Designing a nanobody against an HMG box protein

A glutamate stands out on one helix of our target, an HMG box domain-containing protein from Stentor coeruleus, placing a negative charge right beside a patch of hydrophobic side chains. Our binder is a 126-residue nanobody. Every structure and outcome here comes from computing and comparing interfaces, and none from measurement.

Target sequence: MKAPKKPLSAFMIFSIEKRQDVAQEHPEFRANDILKTIALMWKNMSDDEKHVYNQLQKEGRQAYEQEIAVYNQKNMNANIRATNNQRGNDDDSDDYDAC

Starting nanobody: EVQLVESGGGLVQAGDSLRLSCTASGRTALIAAMAWFRQAPGKEREFVSVISWSDGSTDYADSVRGRFSISADSAKNTVYLQMNSLKPEDTAVYYCAVLLVVSPSRTINPESYSHWGQGTQVTVSS

Backbone model:
């Protein structure tokens, strides 16, 4: 069972939503220039404008908390089985965990 | 909010092909993946296929692997499901669903998906 992805911050959610628009308006920008532009936009936003992203962050944290609880319980059960076996041949790890 | 509109369902014969499409509108920039699920009469909704918006990677239920193909046109916010070699057991209402970047990460679980289309009927006669 793969670990759940960590929740995104409100700024990270805003960045994902705006990245394509900034890149399209500025085809000469490198990734760092795009991020700097987004950070300036965020800094200049009102509390009302930020509110939707704060709500999205809250939703993502709630989803993560539910998933991590299930993940920790299944890992705890798997560890109990491995401990009882002592010699469990457990090579099921995958290396394609994407961010 | 994200709105989803499916199309392309219909009545076909076993062995035929059919192509479904689903177009997302509204706040689409936060889409992480789009998926197809289906629900046959008297059965639970089951995963069919998913495509990741970030890298285009795909996955399929074992029952459709090799026969169905999912693809996307990100410029149009549209996902397609090409269904080849259709069988009577493929008869179902097919639903398009959206996984957001804030959604739970389990793509085969229908509870991970935040937005759903109203479904399109596919009927495969023998």
């Amino acid at each position: 069972m793969k670990a759940p992805k960590k929740p995104l911050s409100a700024f990270m959610i805003f960045s994902i939503e705006k990245r394509q628009d900034v890149a399209q308006e500025h085809p000469e920008f490198r990734a760092n220039d795009i991020l700097k532009t987004i950070a300036l936009m965020w800094k200049n936003m009102s509390d009302d404008e930020k509110h939707v992203y704060n709500q999205l962050q809250k939703e993502g944290r709630q989803a993560y908390e539910q998933e991590i609880a299930v993940y920790n319980q299944k890992n705890m059960n798997a560890n109990i089985r491995a401990t009882n076996n002592q010699r469990g041949n457990d090579d099921d790890s995958d290396d394609y965990d994407a961010c | 909010e994200v709105q989803l509109v499916e199309s392309g369902g219909g009545l076909v014969q076993a062995g035929d092909s059919l192509r479904l499409s689903c177009t997302a509108s509204g706040r689409t920039a936060l889409i992480a993946a789009m998926a197809w699920f289906r629900q046959a009469p008297g059965k639970e909704r089951e995963f069919v296929s998913v495509i990741s918006w970030s890298d285009g990677s795909t996955d399929y239920a074992d029952s459709v692997r090799g026969r169905f193909s999912i693809s996307a046109d990100s410029a149009k916010n549209t996902v397609y499901l090409q269904m080849n070699s259709l069988k009577p057991e493929d008869t179902a209402v097919y639903y398009c669903a959206v996984l957001l970047v804030v959604s739970p990460s389990r793509t085969i679980n229908p509870e991970s998906y935040s937005h759903w289309g109203q479904g399109t009927q596919v009927t495969v006669s023998s």

Numbering runs sequentially along each chain and follows no antibody scheme. That glutamate is the target's E17. From the binder's CDR1 loop, R27 forms a salt bridge with it, A29 rests against it, and L30 lies across target I13, I16 and E17. From CDR3, V101 meets target L8 and I16, V102 meets I13 and L56, P104 sits against A63 and E67, and the backbone of S105 hydrogen-bonds to E67. All mutations are in the binder, and each design is built on and compared with the best so far, which we call the baseline.

1. Is L30T, in CDR1, an improvement over the baseline? No, it is predicted to be a large step backward. Leucine spans target I13, I16 and E17, whereas with threonine the binder cannot be placed reliably. A shorter, more polar side chain probably covers those isoleucines poorly, so we keep L30.

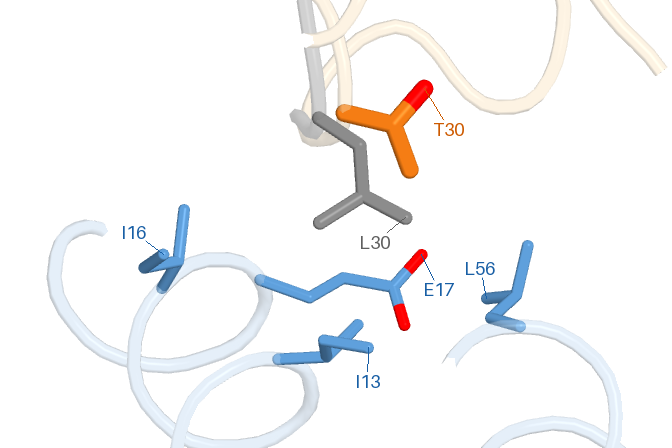
L30T is laid onto the baseline pose, with the old side chain gray, the new one orange, and target I13, I16, E17 and L56 blue. These views use one predicted model apiece and draw its polar contacts as dashes; the text follows the consensus of the predictions, so the two can differ.

2. Do R27D and A29K in CDR1, with S105H in CDR3, improve binding? No, the prediction is a severe regression. The original residues engage target E17 and E67, and the new complex has no dependable geometry. Aspartate at 27 would face E17 with a like charge, a plausible cause, though we cannot separate it from the other mutations.

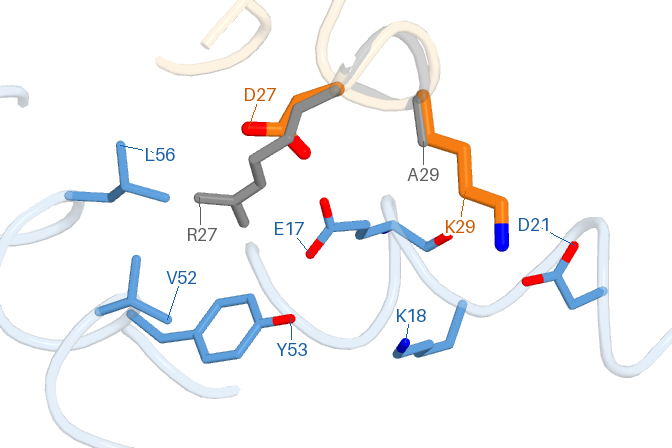
R27D and A29K are laid onto the baseline pose near target E17, K18, D21 and Y53.

3. Which way do A29D and L30V shift affinity? Downward, and predicted affinity drops a long way. Both positions originally touch target E17, with L30 also reaching I13 and I16, but the new contacts are uncertain. An acid beside E17 and a shorter side chain over the isoleucines could each do harm.

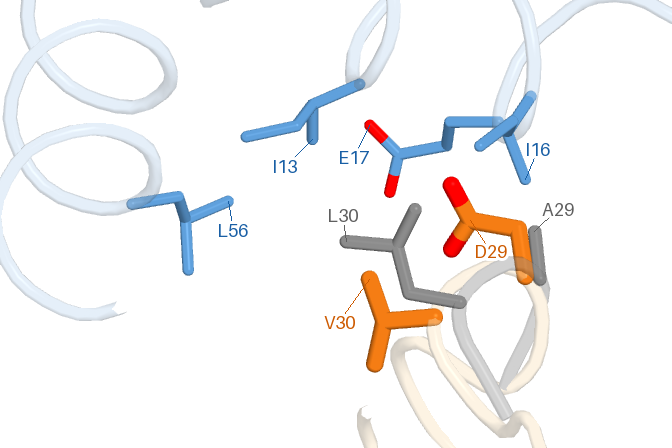
A29D and L30V are overlaid on the baseline pose beside target I13, I16, E17 and L56.

4. What do R27Y, L30I and S105A do to complex formation? It is predicted to be strongly disfavoured, and no trustworthy arrangement emerges. Tyrosine cannot make the salt bridge to target E17, and isoleucine offers a different shape to target I13 and I16. Alanine could in principle keep the backbone bond to target E67, so suspicion falls on CDR1, without proof.

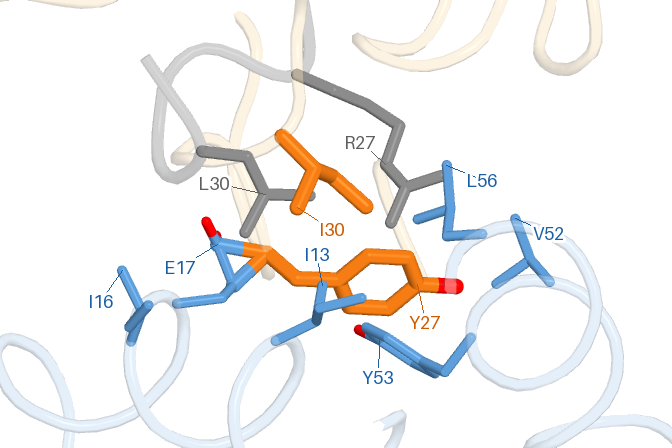
R27Y and L30I are shown with target I13, I16, E17 and Y53.

5. True or false: with R106G, in CDR3, the nanobody binds less well than the baseline? False; it is predicted to bind about as well. Arginine only grazes target M1, K2 and E67, and glycine makes no lasting contact. Binder V102 also loses target L56, and P104 loses E67, at no evident net cost. The arginine seems dispensable, but without a gain the baseline stays.

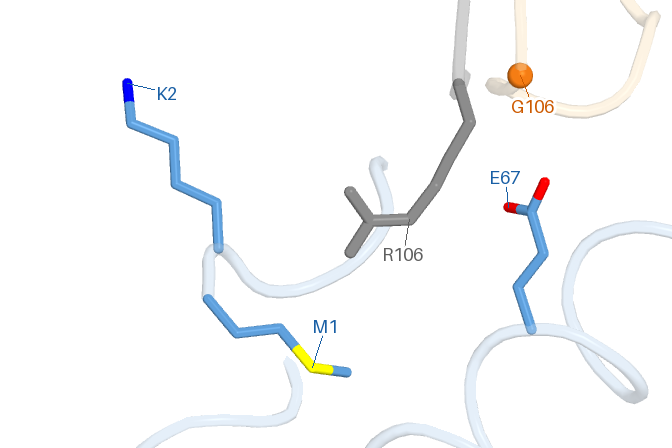
R106G is shown with target M1, K2 and E67.

6. Is V102I, in CDR3, an improvement over the baseline? Yes, predicted binding improves. Isoleucine touches target I13 and L56 just as valine does, and its extra carbon may fill that hydrophobic space more snugly. Nearby, binder P104 gains a backbone-to-backbone hydrogen bond with target K5, while S105 loses its backbone bond to E67. We carry I102 forward.

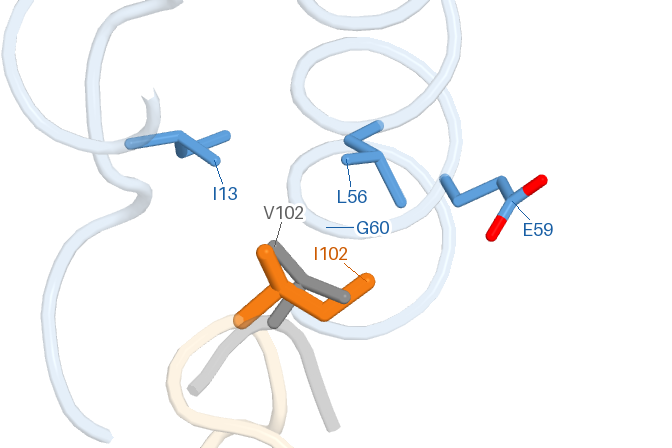
V102I is shown among target I13, L56, E59 and G60.

7. Does pairing L99K with I102V, both in CDR3, improve binding? No, we see a large computed regression. Position 99 has no stable target contact either way, and valine still reaches target I13 and L56. Yet the binder shifts, and its P104 loses both the bond to target K5 and the contact with E67. Returning to valine undoes the previous gain, and lysine may also disturb how the loop sits.

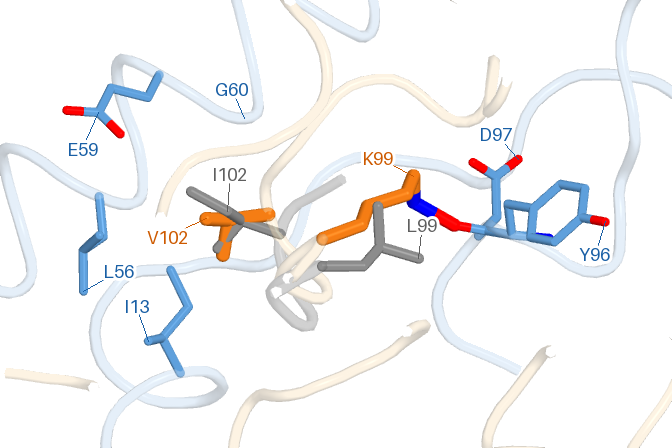
L99K and I102V appear with target I13, L56, Y96 and D97.

8. In which direction does V101Y, in CDR3, move affinity? Sharply downward, by prediction. Valine nestles against target L8 and I16, while the tyrosine design finds no convincing placement. The likely reading is that this space suits a compact hydrophobic group and cannot take a large ring.

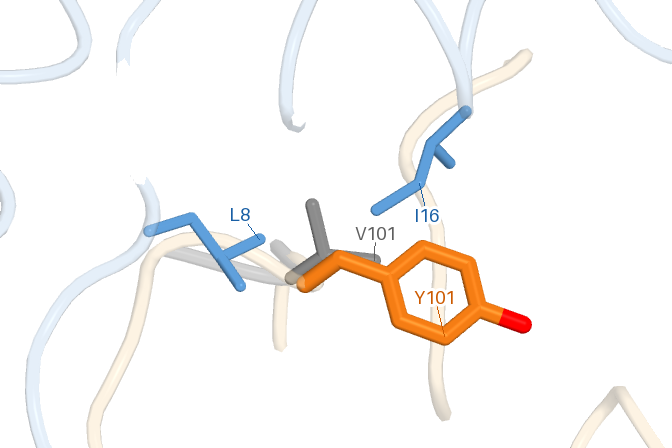
V101Y is shown beside target L8 and I16.

9. How do A29K, I102F and R106K affect complex formation? It is predicted to be heavily disfavoured, with no reliable new contacts to inspect. In the baseline, A29 lies against target E17, I102 lies against I13 and L56, and R106 has no regular partner. Added bulk at either packed position could be responsible.

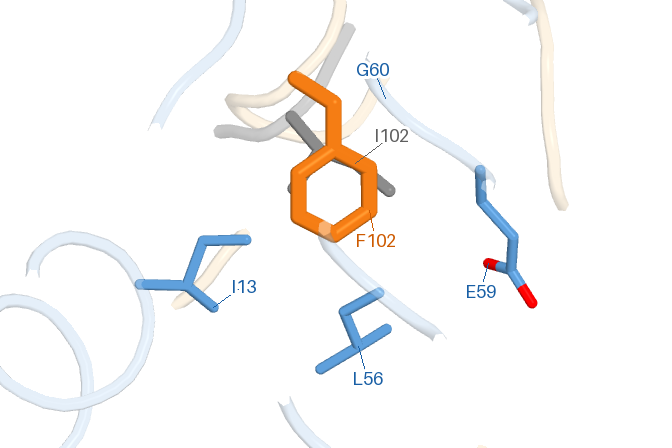
I102F is shown with target I13, L56, E59 and G60.

10. True or false: V101E, I102M and R106S leave the nanobody binding less well than the baseline? True; predicted binding is far weaker, and the binder's placement is unresolved. V101 and I102 together cover target L8, I13, I16 and L56. Burying a glutamate there would probably be costly, though the flexible methionine or the serine may contribute.

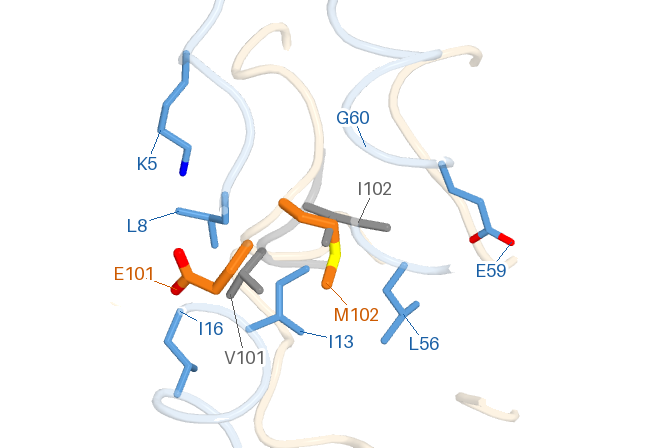
V101E and I102M appear with target K5, L8, I13, I16 and L56.

11. Is R27Q an improvement over the baseline? No, it is modelled as a long step backward, without a credible bound arrangement. Glutamine is polar and fairly long, but it has no charge to pair with target E17. Because this mutation stands alone, it gives us good reason to infer that arginine's salt bridge matters.

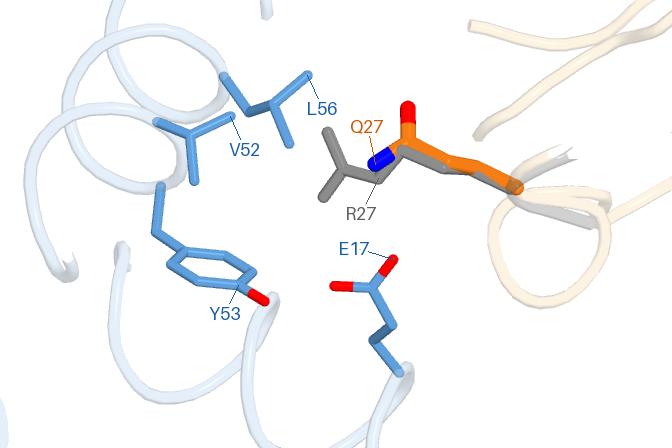
R27Q is laid onto the baseline pose near target E17, V52, Y53 and L56.

12. Do D55G in CDR2 and T107S in CDR3 improve binding? Yes, the prediction improves. Neither position holds a steady contact with the target before or after, although the binder settles differently. The contacts do not explain the gain, and we cannot credit either mutation alone. Both join the baseline.

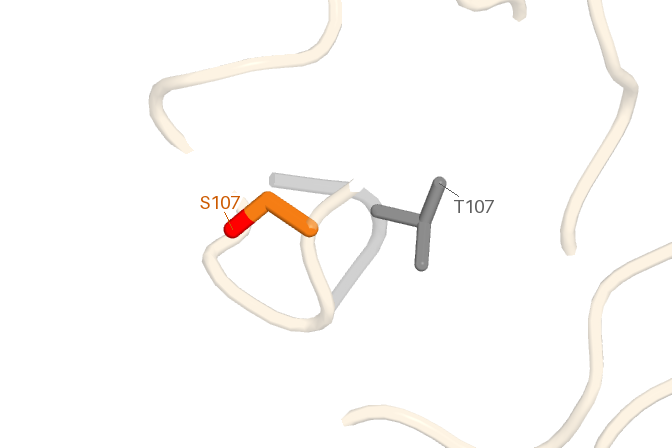
T107S is shown with no target residue close enough to be drawn.

13. Which way do I102F and S105T shift affinity? Downward; affinity is expected to drop. Phenylalanine gives up isoleucine's hold on target I13 and L56. S105 hydrogen-bonds to target E67 in the current baseline, whereas threonine merely brushes Q66 and E67. The binder moves, bringing its L100, V101 and S103 against target L56, E59 and E67, respectively. Those gains apparently fail to compensate, as V101 also leaves target L8, and P104 loses K5 and A63.

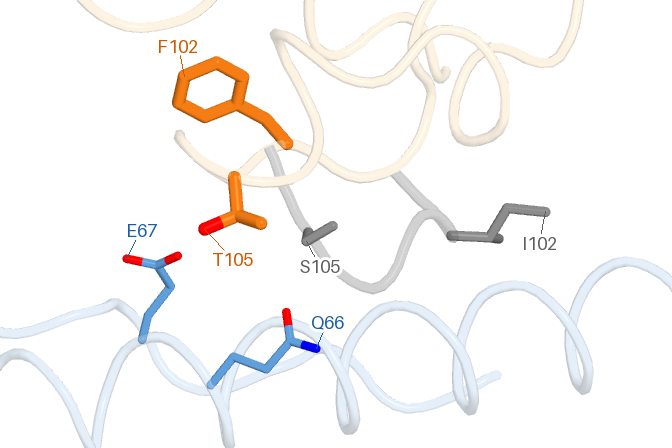
I102F and S105T appear with target Q66 and E67, the old binder laid onto the new pose.

14. What do S103R, I108N and S114D, all in CDR3, do to complex formation? It is predicted to be favoured. None of the old residues consistently touches the target. Now R103 forms a salt bridge with target E59, and binder P104 gains contact with target P4. N108 stays out of the interface, while D114 brings a potentially repulsive charge near E59. The salt bridge is the most appealing explanation, but it is not tested alone. All three mutations go forward.

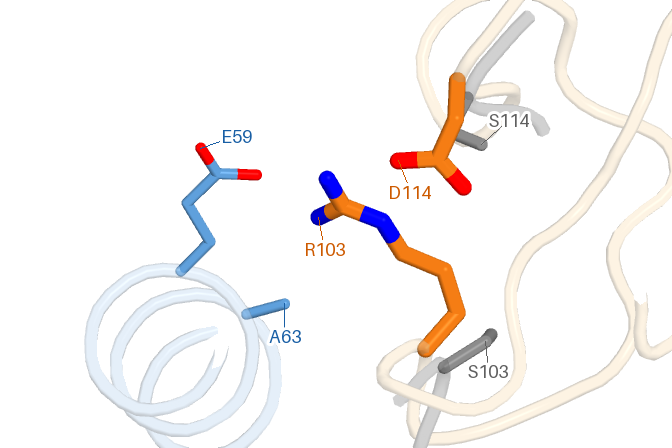
S103R and S114D are shown with target E59 and A63.

15. True or false: with I102L, the nanobody binds less well than the baseline? True; predicted binding weakens. Leucine keeps target L56 but trades I13 for E59 and G60. These side chains are isomers, so shape seems to be the issue: moving the branch exchanges a hydrophobic partner for less suitable ones.

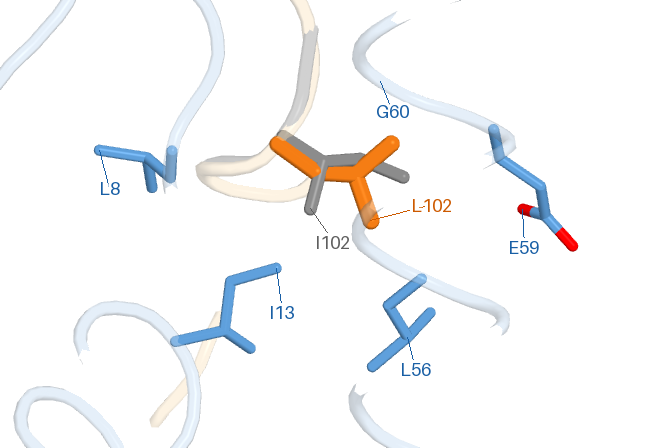
I102L is shown among target L8, I13, L56, E59 and G60.

16. Is A29Y an improvement over the baseline? No, the computed result is a major setback. Alanine fits against target E17, and with tyrosine the docking becomes uncertain. There is probably too little room for a ring at this part of CDR1.

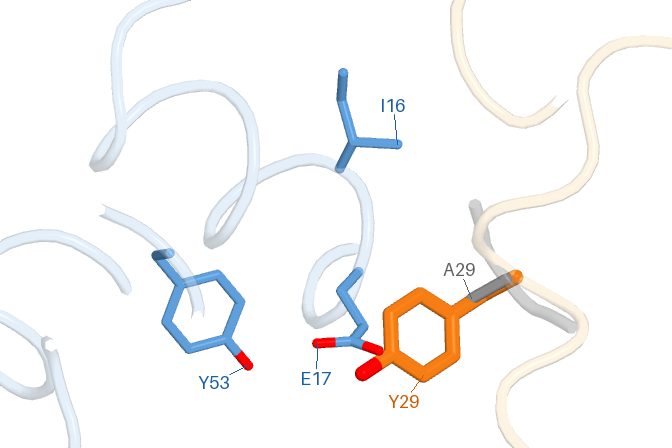
A29Y is overlaid on the baseline pose beside target I16, E17 and Y53.

17. Do R103L, P104N and S105N improve binding? No, they bring a steep predicted regression, with no well-defined complex. In the baseline, R103 pairs with target E59 and S105 hydrogen-bonds to E67. Between them, P104 rests on target P4, A63, Y64 and E67 and bonds to the K5 backbone. Losing the charge, the rigid ring or the small serine could each matter, and we cannot apportion the blame.

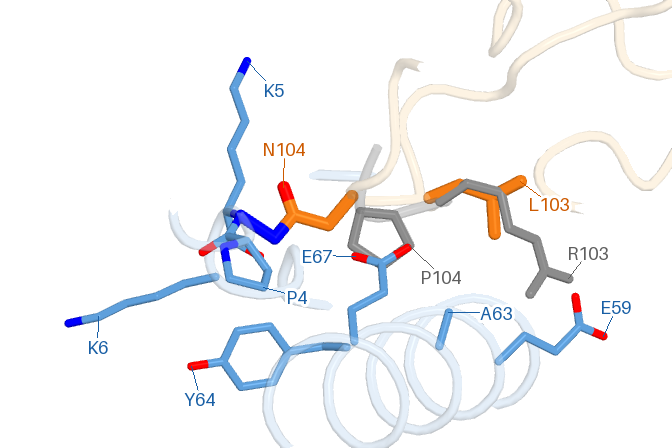
R103L and P104N appear with target P4, K5, E59, A63, Y64 and E67.

The best overall is design 14, which carries D55G, V102I, S103R, T107S, I108N and S114D. It is predicted to bind far better than the starting nanobody, and its interface is modelled with confidence.

Final sequence: EVQLVESGGGLVQAGDSLRLSCTASGRTALIAAMAWFRQAPGKEREFVSVISWSGGSTDYADSVRGRFSISADSAKNTVYLQMNSLKPEDTAVYYCAVLLVIRPSRSNNPESYDHWGQGTQVTVSS

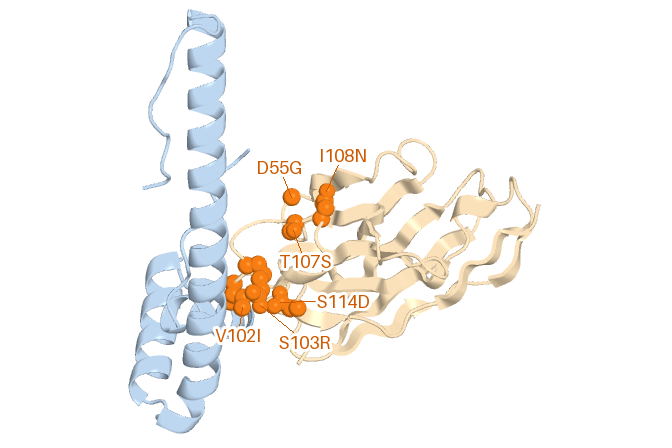
The whole final complex is shown with the target pale blue, the binder pale orange, and side chains that differ from the start as orange spheres.

So what does this target want from a binder? In CDR1, the predictions favour arginine at 27 to pair with target E17, a small alanine at 29, and leucine at 30 to cover target I13 and I16. In CDR3, they favour a compact valine at 101 against target L8, and isoleucine over valine or leucine at 102 against I13 and L56. They also favour arginine at 103 facing target E59, proline at 104 against P4, A63, Y64 and E67, and serine at 105 bonding to E67, though that evidence comes from combined mutations.

The predictions argue against removing the positive charge at binder position 27, shortening the hydrophobic side chain at 30, or putting a large ring at 29 or 101. Phenylalanine at 102 and acids at 29 or 101 also look unpromising, although they are tested only alongside other changes. The favoured binder lays closely fitted aliphatic side chains over the target's hydrophobic patch, with arginines reaching the glutamates at its edges.